Engineer: The target is an AcrR family DNA-binding transcriptional regulator from Actinomycetes.

Target sequence: MSAVKSRREQYSDATRAALIDAATKRFATDGFTATGLEDIATDIQATRGAVYHHFSNKKALFEAVLHELESESTKRVEAAYTAAADPWSGAIAALDAYLDFCLDPVYSRVAWREGPIALGWASWLALEQEHAYGVIETILRALVDRGLLGPVPLATTTRVIFSVIGAAGVGLAEADAAEQPRLRAEYGEVMLRMITGLRPG

Starting minibinder: SEAMAKFFEEKEEEANELLQQLVANRGGDPAKHKELSDKIKATLEEVAKEFKENGATLEQLEIFGFMYFFLNREIAKP

Structure prediction before any mutation:
Amino acid sequence: MSAVKSRREQYSDATRAALIDAATKRFATDGFTATGLEDIATDIQATRGAVYHHFSNKKALFEAVLHELESESTKRVEAAYTAAADPWSGAIAALDAYLDFCLDPVYSRVAWREGPIALGWASWLALEQEHAYGVIETILRALVDRGLLGPVPLATTTRVIFSVIGAAGVGLAEADAAEQPRLRAEYGEVMLRMITGLRPG
Amino acid sequence: SEAMAKFFEEKEEEANELLQQLVANRGGDPAKHKELSDKIKATLEEVAKEFKENGATLEQLEIFGFMYFFLNREIAKP
């Protein structure tokens, strides 16, 4: 393997990235069902053949879009956790970063409205869990190890917390722009109270 | 059981198809919205009944929970 990518590989990587970017905008604006691969190809001045070189179908392209958005969500959550002065403040900052990202209209539309339509329920949920479980479990383990939470069954608690933050994702994606600030604040308050309830006695 | 797994998989597919139709009818014929909504509610009720009578795995319950929230959200927005 070459230590440096060839010009053809660089071109192909750039085309793939451009397809994902254009698809993200289309899926967020028009939804999965209304978006065609030919429209996405036209958006970046590529042929239909170029699209099929990278993605076998629209579902595969949607999956790549969602992976990129969830990777960005994970990076923001991890950065907020790490930047905080201590693990407790870090957990609160991570929650806030997640809730703030749920207000992004692109992420909210794609992940919490279009996901099941595009991927089906089981595949969509598995993708969300793939990105979320590691982050949640890492934060919980750090809190328990430092005595900031009481001992909890880690795997079960991770699944419950995922379901709770997912409920916020669904709810915020539904909310009108006028309601979002209020609902975001309410979800943040409730979730803080819930996690505080897991503190030692 | 294998029978419950096949049942639930079929209902997942049915619910997703109805969801796609409901979304395609957004802002459209209110009679069609009601028809699709009634079918979705019936599908959800059928799954809930079978889970109560025959049990469900944790994974099935998780998927069903999100199905329930998503579909009821979409029904509420004619």

All structures and binding outcomes here are predictions from modelled complexes, not measurements.

Rate the binder swap F66L: helps, hurts, or neutral?

Analyst: It helps predicted binding greatly. On binder helix 3, phenylalanine lies against target W124, L125, F162, G166 and V170. Leucine keeps W124 and L125, gives up the rest and reaches W121. On helix 1, binder E12 gains hydrogen bonds to the target backbone at W121 and A122. The smaller side chain may let both helices settle around W121. F66L becomes the incumbent, the design that further swaps build on.

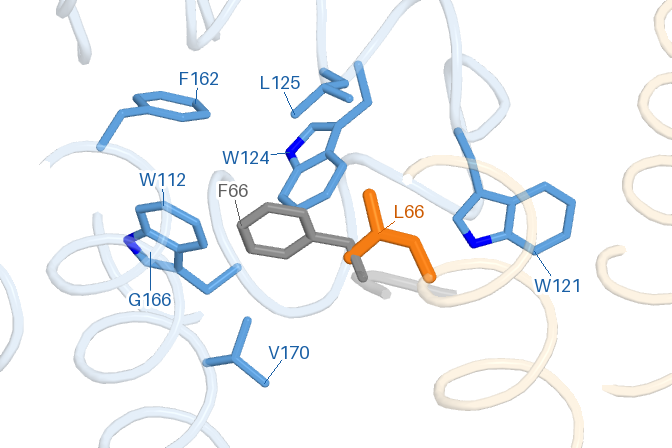
F66L with the old side chain gray, the new one orange, and target residues including W121, W124 and L125 blue. The close-ups each come from a single predicted structure, whose polar contacts are dashed; only those that persist from model to model count as bonds in the text.

Engineer: How does A5D/E12D/F69N/L71G look for binding?

Analyst: Very poor; predicted binding deteriorates sharply. Binder position 5 has no stable contact either way, and D12 keeps the backbone hydrogen bonds but loses its packing. Binder N69 lets go of target V170, and G71 of target W121. Glycine removes a hydrophobic side chain and tends to weaken helices, making it a suspect, though this trial cannot separate the swaps.

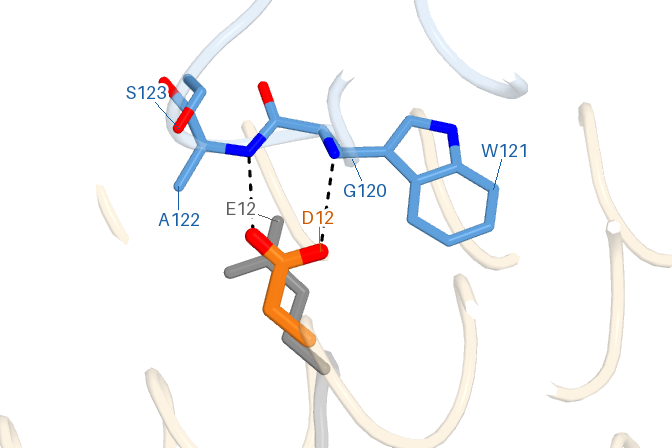
E12D beside target G120, W121, A122 and S123.

Engineer: Would ordering A15L give me a better binder than I have now?

Analyst: No, an equivalent one is predicted, so the incumbent stays. Either residue on helix 1 touches target W121. Binder F70 gains target I117, but binder N16 and L66 slip off W121, so gains and losses may cancel.

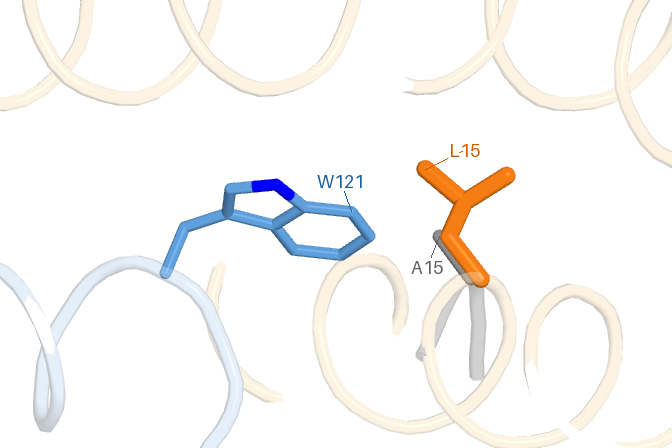
A15L beside target W121.

Engineer: Could you say whether Q20E is favourable for binding the target?

Analyst: No, it is predicted to be highly unfavourable. Binder Q20, on helix 1, rests against target T33 and hydrogen-bonds to the backbone of I117. With glutamate, no reliable binding arrangement emerges. Glutamine's amide can donate a hydrogen bond to a backbone carbonyl and a carboxylate cannot, which may be the reason.

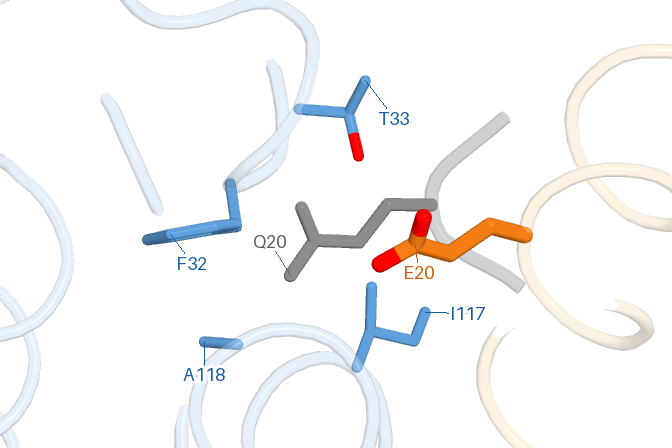
Q20E with target F32, T33, I117 and A118.

Engineer: Rate V23Y: helps, hurts, or neutral?

Analyst: It hurts badly in the prediction. Valine on helix 1 sits against target T33 and I117, and with tyrosine the binder cannot be placed with confidence. The ring may be too bulky for this spot.

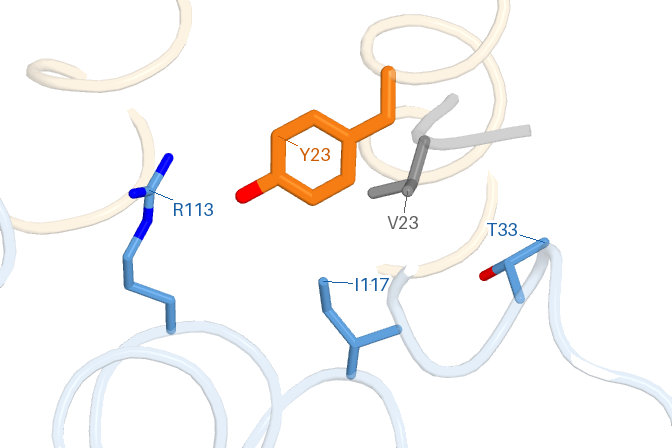
V23Y with target T33, R113 and I117.

Engineer: How does L66Y look for binding?

Analyst: Poor; modelled binding weakens. Tyrosine retains target W124 and L125 but loses W121, while binder N16 leaves target G120 and binder V23 leaves target T33. Both aromatic residues tried here trail leucine, suggesting that a ring interferes with how the binder seats.

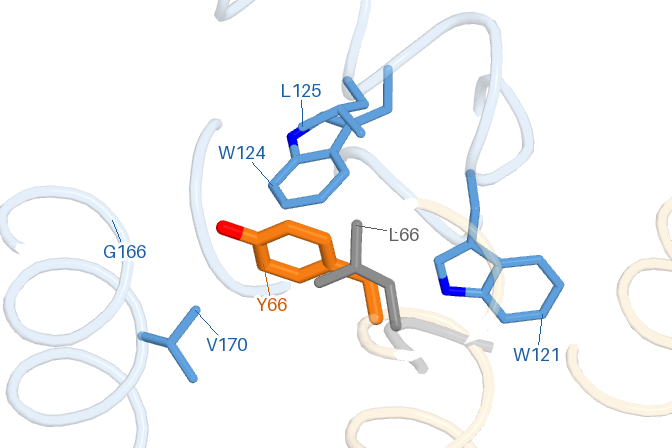
L66Y among target W121, W124, L125, G166 and V170.

Engineer: Would ordering A15L/N16L/Q20T/E62K give me a better binder?

Analyst: No, a far worse one is expected, with no dependable bound structure. In the incumbent, binder N16 and Q20 hydrogen-bond to the target backbone around I117, and binder E62 forms a salt bridge with target R159. Leucine's side chain cannot hydrogen-bond, threonine has less reach, and lysine would repel arginine. A15L, beside target W121, is neutral alone, so any of the other three could be responsible.

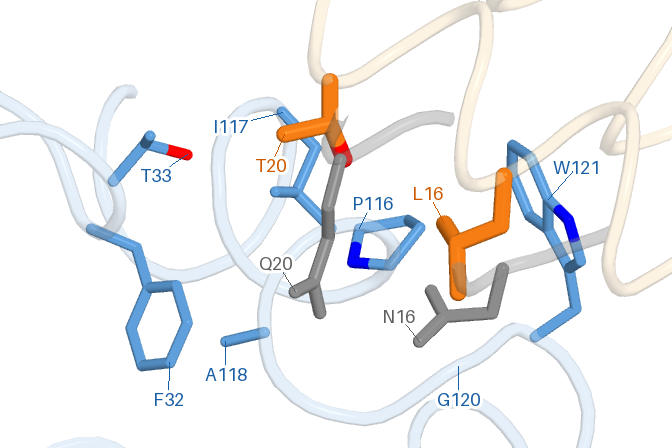
N16L/Q20T near target T33, P116, I117, G120 and W121.

Engineer: Is N16Q a favourable change?

Analyst: Yes, it is predicted to be favourable. Asparagine on helix 1 hydrogen-bonds to the target backbone at P116 and I117. Glutamine bonds to I117 and A118, keeping contact with G120 but not W121, and binder L66 also loses target W121. The extra methylene may give the amide better hydrogen-bond geometry. N16Q joins F66L in the incumbent.

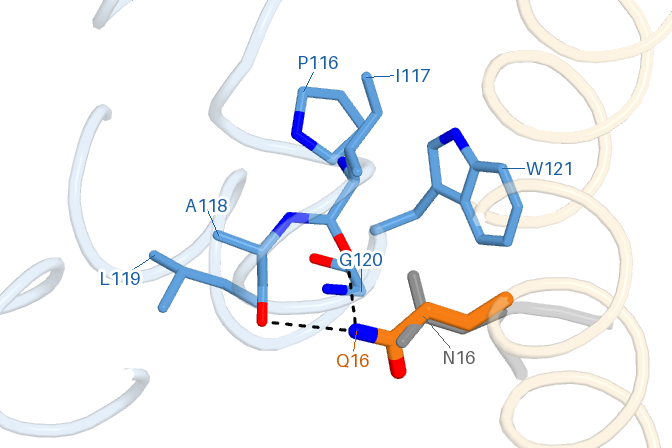
N16Q along target P116, I117, A118, G120 and W121.

Engineer: Rate E12D/A15L/F69N/N72H: helps, hurts, or neutral?

Analyst: It helps computed binding, and all four swaps enter the incumbent. Binder D12 holds the target backbone at W121 and A122 with a shorter side chain, and binder L15 lies against W121. Binder N69 drops target V170, while position 72 has no lasting contact before or after. Binder F70 gains target R113 and I117, and both it and binder L66 leave target W124. No single swap can take the credit. E12D and F69N also appear in the losing A5D/E12D/F69N/L71G, so their company evidently matters.

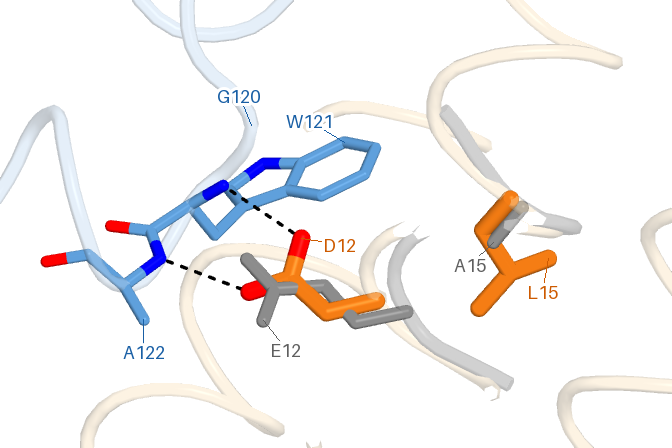
E12D/A15L beside target G120, W121 and A122.

Engineer: How does M67I look for binding?

Analyst: Very poor; predicted binding falls steeply. Both side chains on helix 3 touch target W121, but with isoleucine, binder I63 loses its own contact with that ring. Isoleucine branches next to the backbone and may fit less readily than flexible methionine.

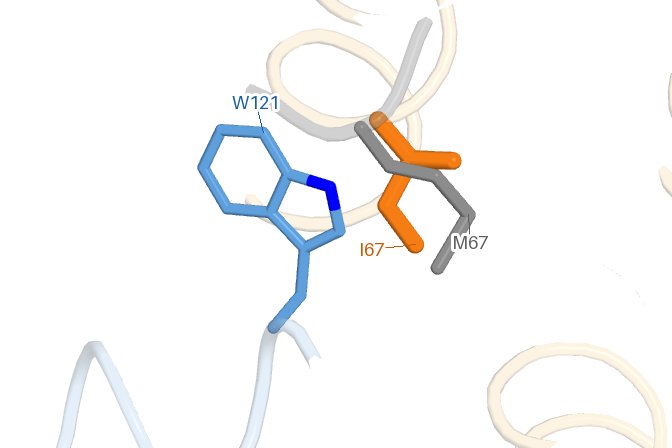
M67I beside target W121.

Engineer: Would ordering A24E/M67E/F70W/R73Q improve on the incumbent?

Analyst: No, it gives a worse binder in the model. Binder E24 makes fuller contact with target T33, and binder W70 trades target I117 for W112, W124 and V170. However, binder E67 puts a charge against target W121, binder Q73 loses target E174, and binder D12 loses its hydrogen bonds to the target backbone. The broader packing apparently fails to repay those costs, though the swaps are not separated.

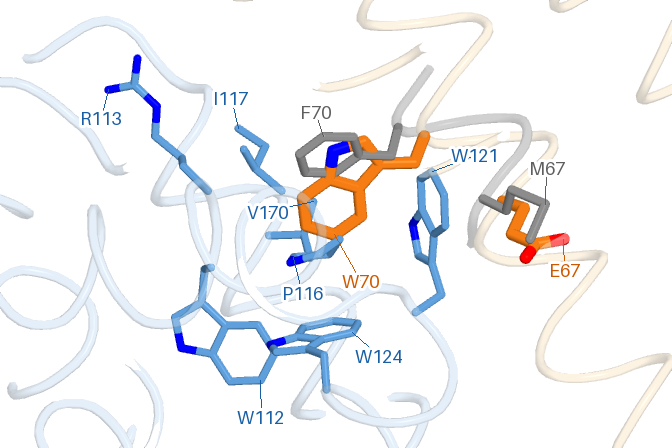
F70W/M67E among target W112, R113, P116, W121, W124 and V170.

Engineer: Could you say whether I63M/F70L/L71M/K77P is favourable?

Analyst: No, strongly unfavourable by prediction, and the complex is too uncertain to show new contacts. In the incumbent, I63, F70 and L71 on helix 3 all meet target W121, and binder K77, in the terminal loop, forms a salt bridge with target E174. Reshaping that hydrophobic face, removing the charge, or both could explain the loss.

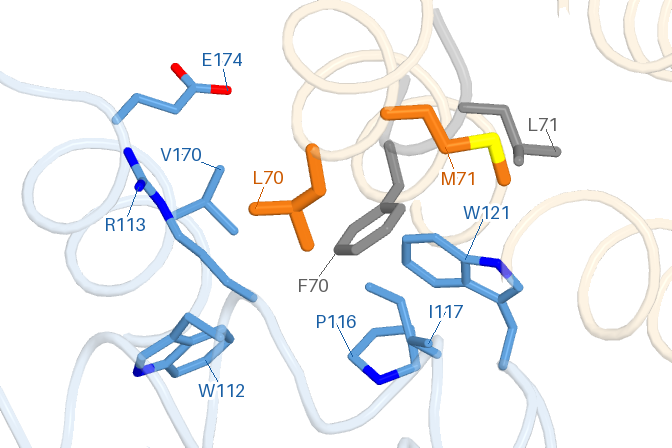
F70L/L71M near target R113, P116, I117 and W121.

Engineer: Rate V23Y on the present incumbent: helps, hurts, or neutral?

Analyst: It again hurts predicted binding severely. Tyrosine touches target I117 in place of T33, while binder Q20 loses target T33 and binder F70 loses target I117. That supports the idea that a large ring here displaces other contacts.

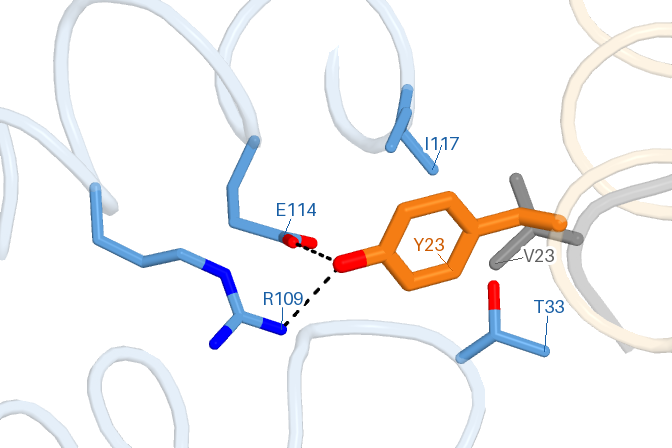
V23Y with target T33, R109, E114 and I117.

Engineer: How does L19M/V23H/L66E/K77N look for binding?

Analyst: Very poor; computed binding is much weaker. On helix 1, M19 keeps target W121 but loses I117, and binder H23 moves from target T33 to I117. Binder E66 trades target L125 for W124, bringing charge to a hydrophobic surface. Binder N77 loses the salt bridge to target E174, although binder R73 picks one up. Several of these changes could contribute.

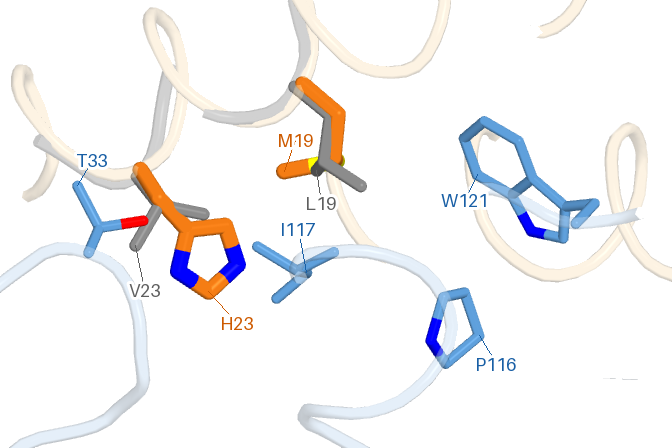
L19M/V23H with target T33, P116, I117 and W121.

Engineer: Would ordering L71A give me a better binder?

Analyst: No, a worse one is predicted. Alanine on helix 3 no longer reaches target W121. Helix 1 contacts shift too: binder D12 gains target G120 and binder Q16 gains packing against target I117, but binder Q20 and V23 both leave target T33. Leucine's reach probably helps hold the binder in position.

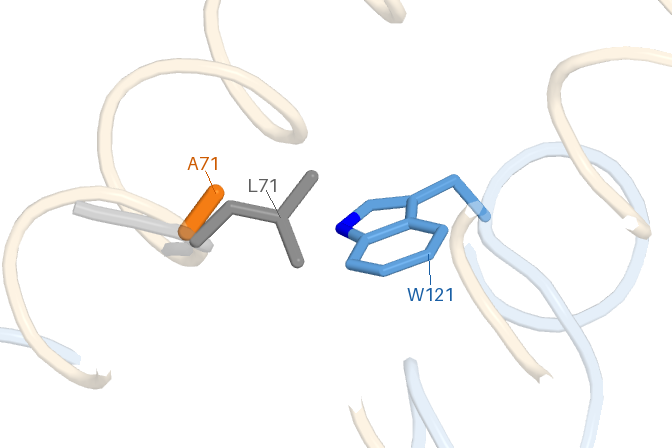
L71A beside target W121.

Engineer: Is L71I a favourable change?

Analyst: No, it is very unfavourable for modelled binding. Isoleucine still touches target W121, but binder Q16 loses its hydrogen bond to the backbone of target I117. Side-chain shape may matter as much as size, though the contacts do not explain why the loss exceeds alanine's.

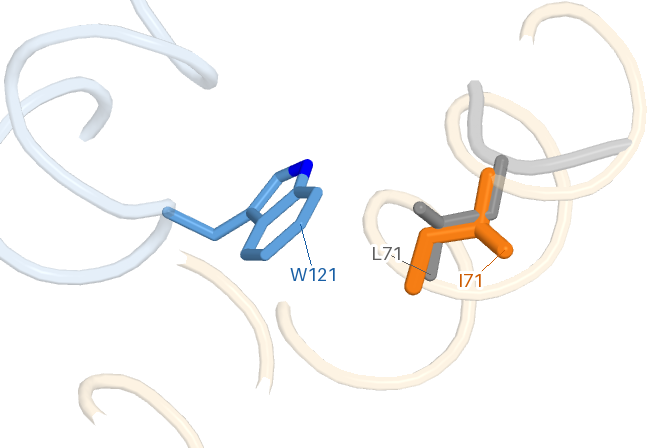
L71I beside target W121.

Engineer: Rate L15M/Q16D/F70Y/R73K: helps, hurts, or neutral?

Analyst: It hurts greatly in the prediction, leaving no trustworthy bound arrangement. Binder D16 lacks the amide that bonds to the target backbone at I117 and A118, and binder Y70 adds a hydroxyl to a ring lying against target P116, I117 and W121. L15M and R73K alter the side chains meeting target W121 and E174, respectively. Losing the amide is a plausible cause, but it is not isolated.

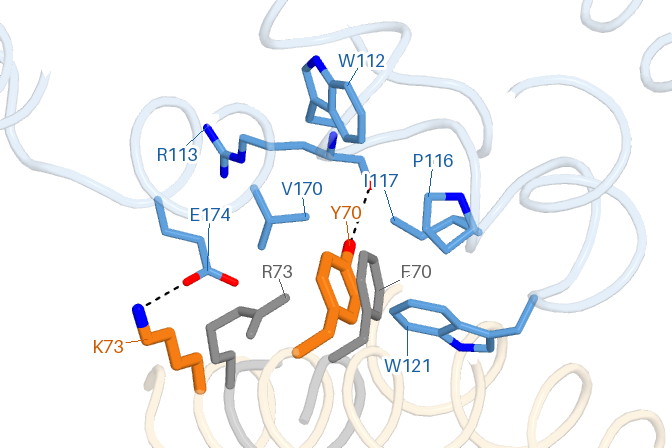
F70Y/R73K near target R113, P116, I117, W121 and E174.

Engineer: Which design is best overall?

Analyst: The one carrying E12D/A15L/N16Q/F66L/F69N/N72H. It is predicted to bind far better than the start, with a confidently modelled interface.

Final sequence: SEAMAKFFEEKDEELQELLQQLVANRGGDPAKHKELSDKIKATLEEVAKEFKENGATLEQLEIFGLMYNFLHREIAKP

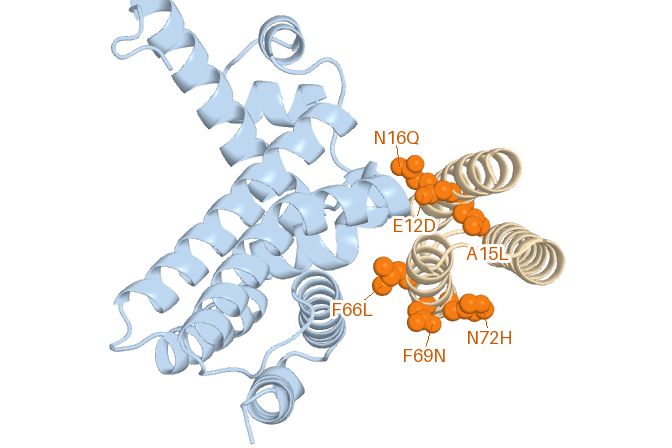
The final complex, with the target pale blue, the binder pale orange and side chains that differ from the start as orange spheres.

Engineer: What does this target want from a binder?

Analyst: The predictions favour a hydrophobic cradle around target W121, built from binder L15 and L19 on helix 1 and I63, M67, F70 and L71 on helix 3. Shape matters: methionine beats isoleucine at 67, and leucine beats alanine and isoleucine at 71. Beside target L125, binder position 66 does better with leucine than with phenylalanine or tyrosine.

They also favour polar side chains that hold the target backbone: an acid at binder 12 for target W121 and A122, and glutamines at binder 16 and 20 for the stretch around target I117. A compact valine at binder 23 suits target T33. The best design keeps salt bridges from binder E62 and K77 to target R159 and E174, though no trial isolates their value.

The predictions argue against bulky rings at binder 23 and 66, isoleucine at 67 or 71, a shortened side chain at 71, and removing the amide at 20 or, less certainly, 16. Touching more of the target does not by itself improve predicted binding.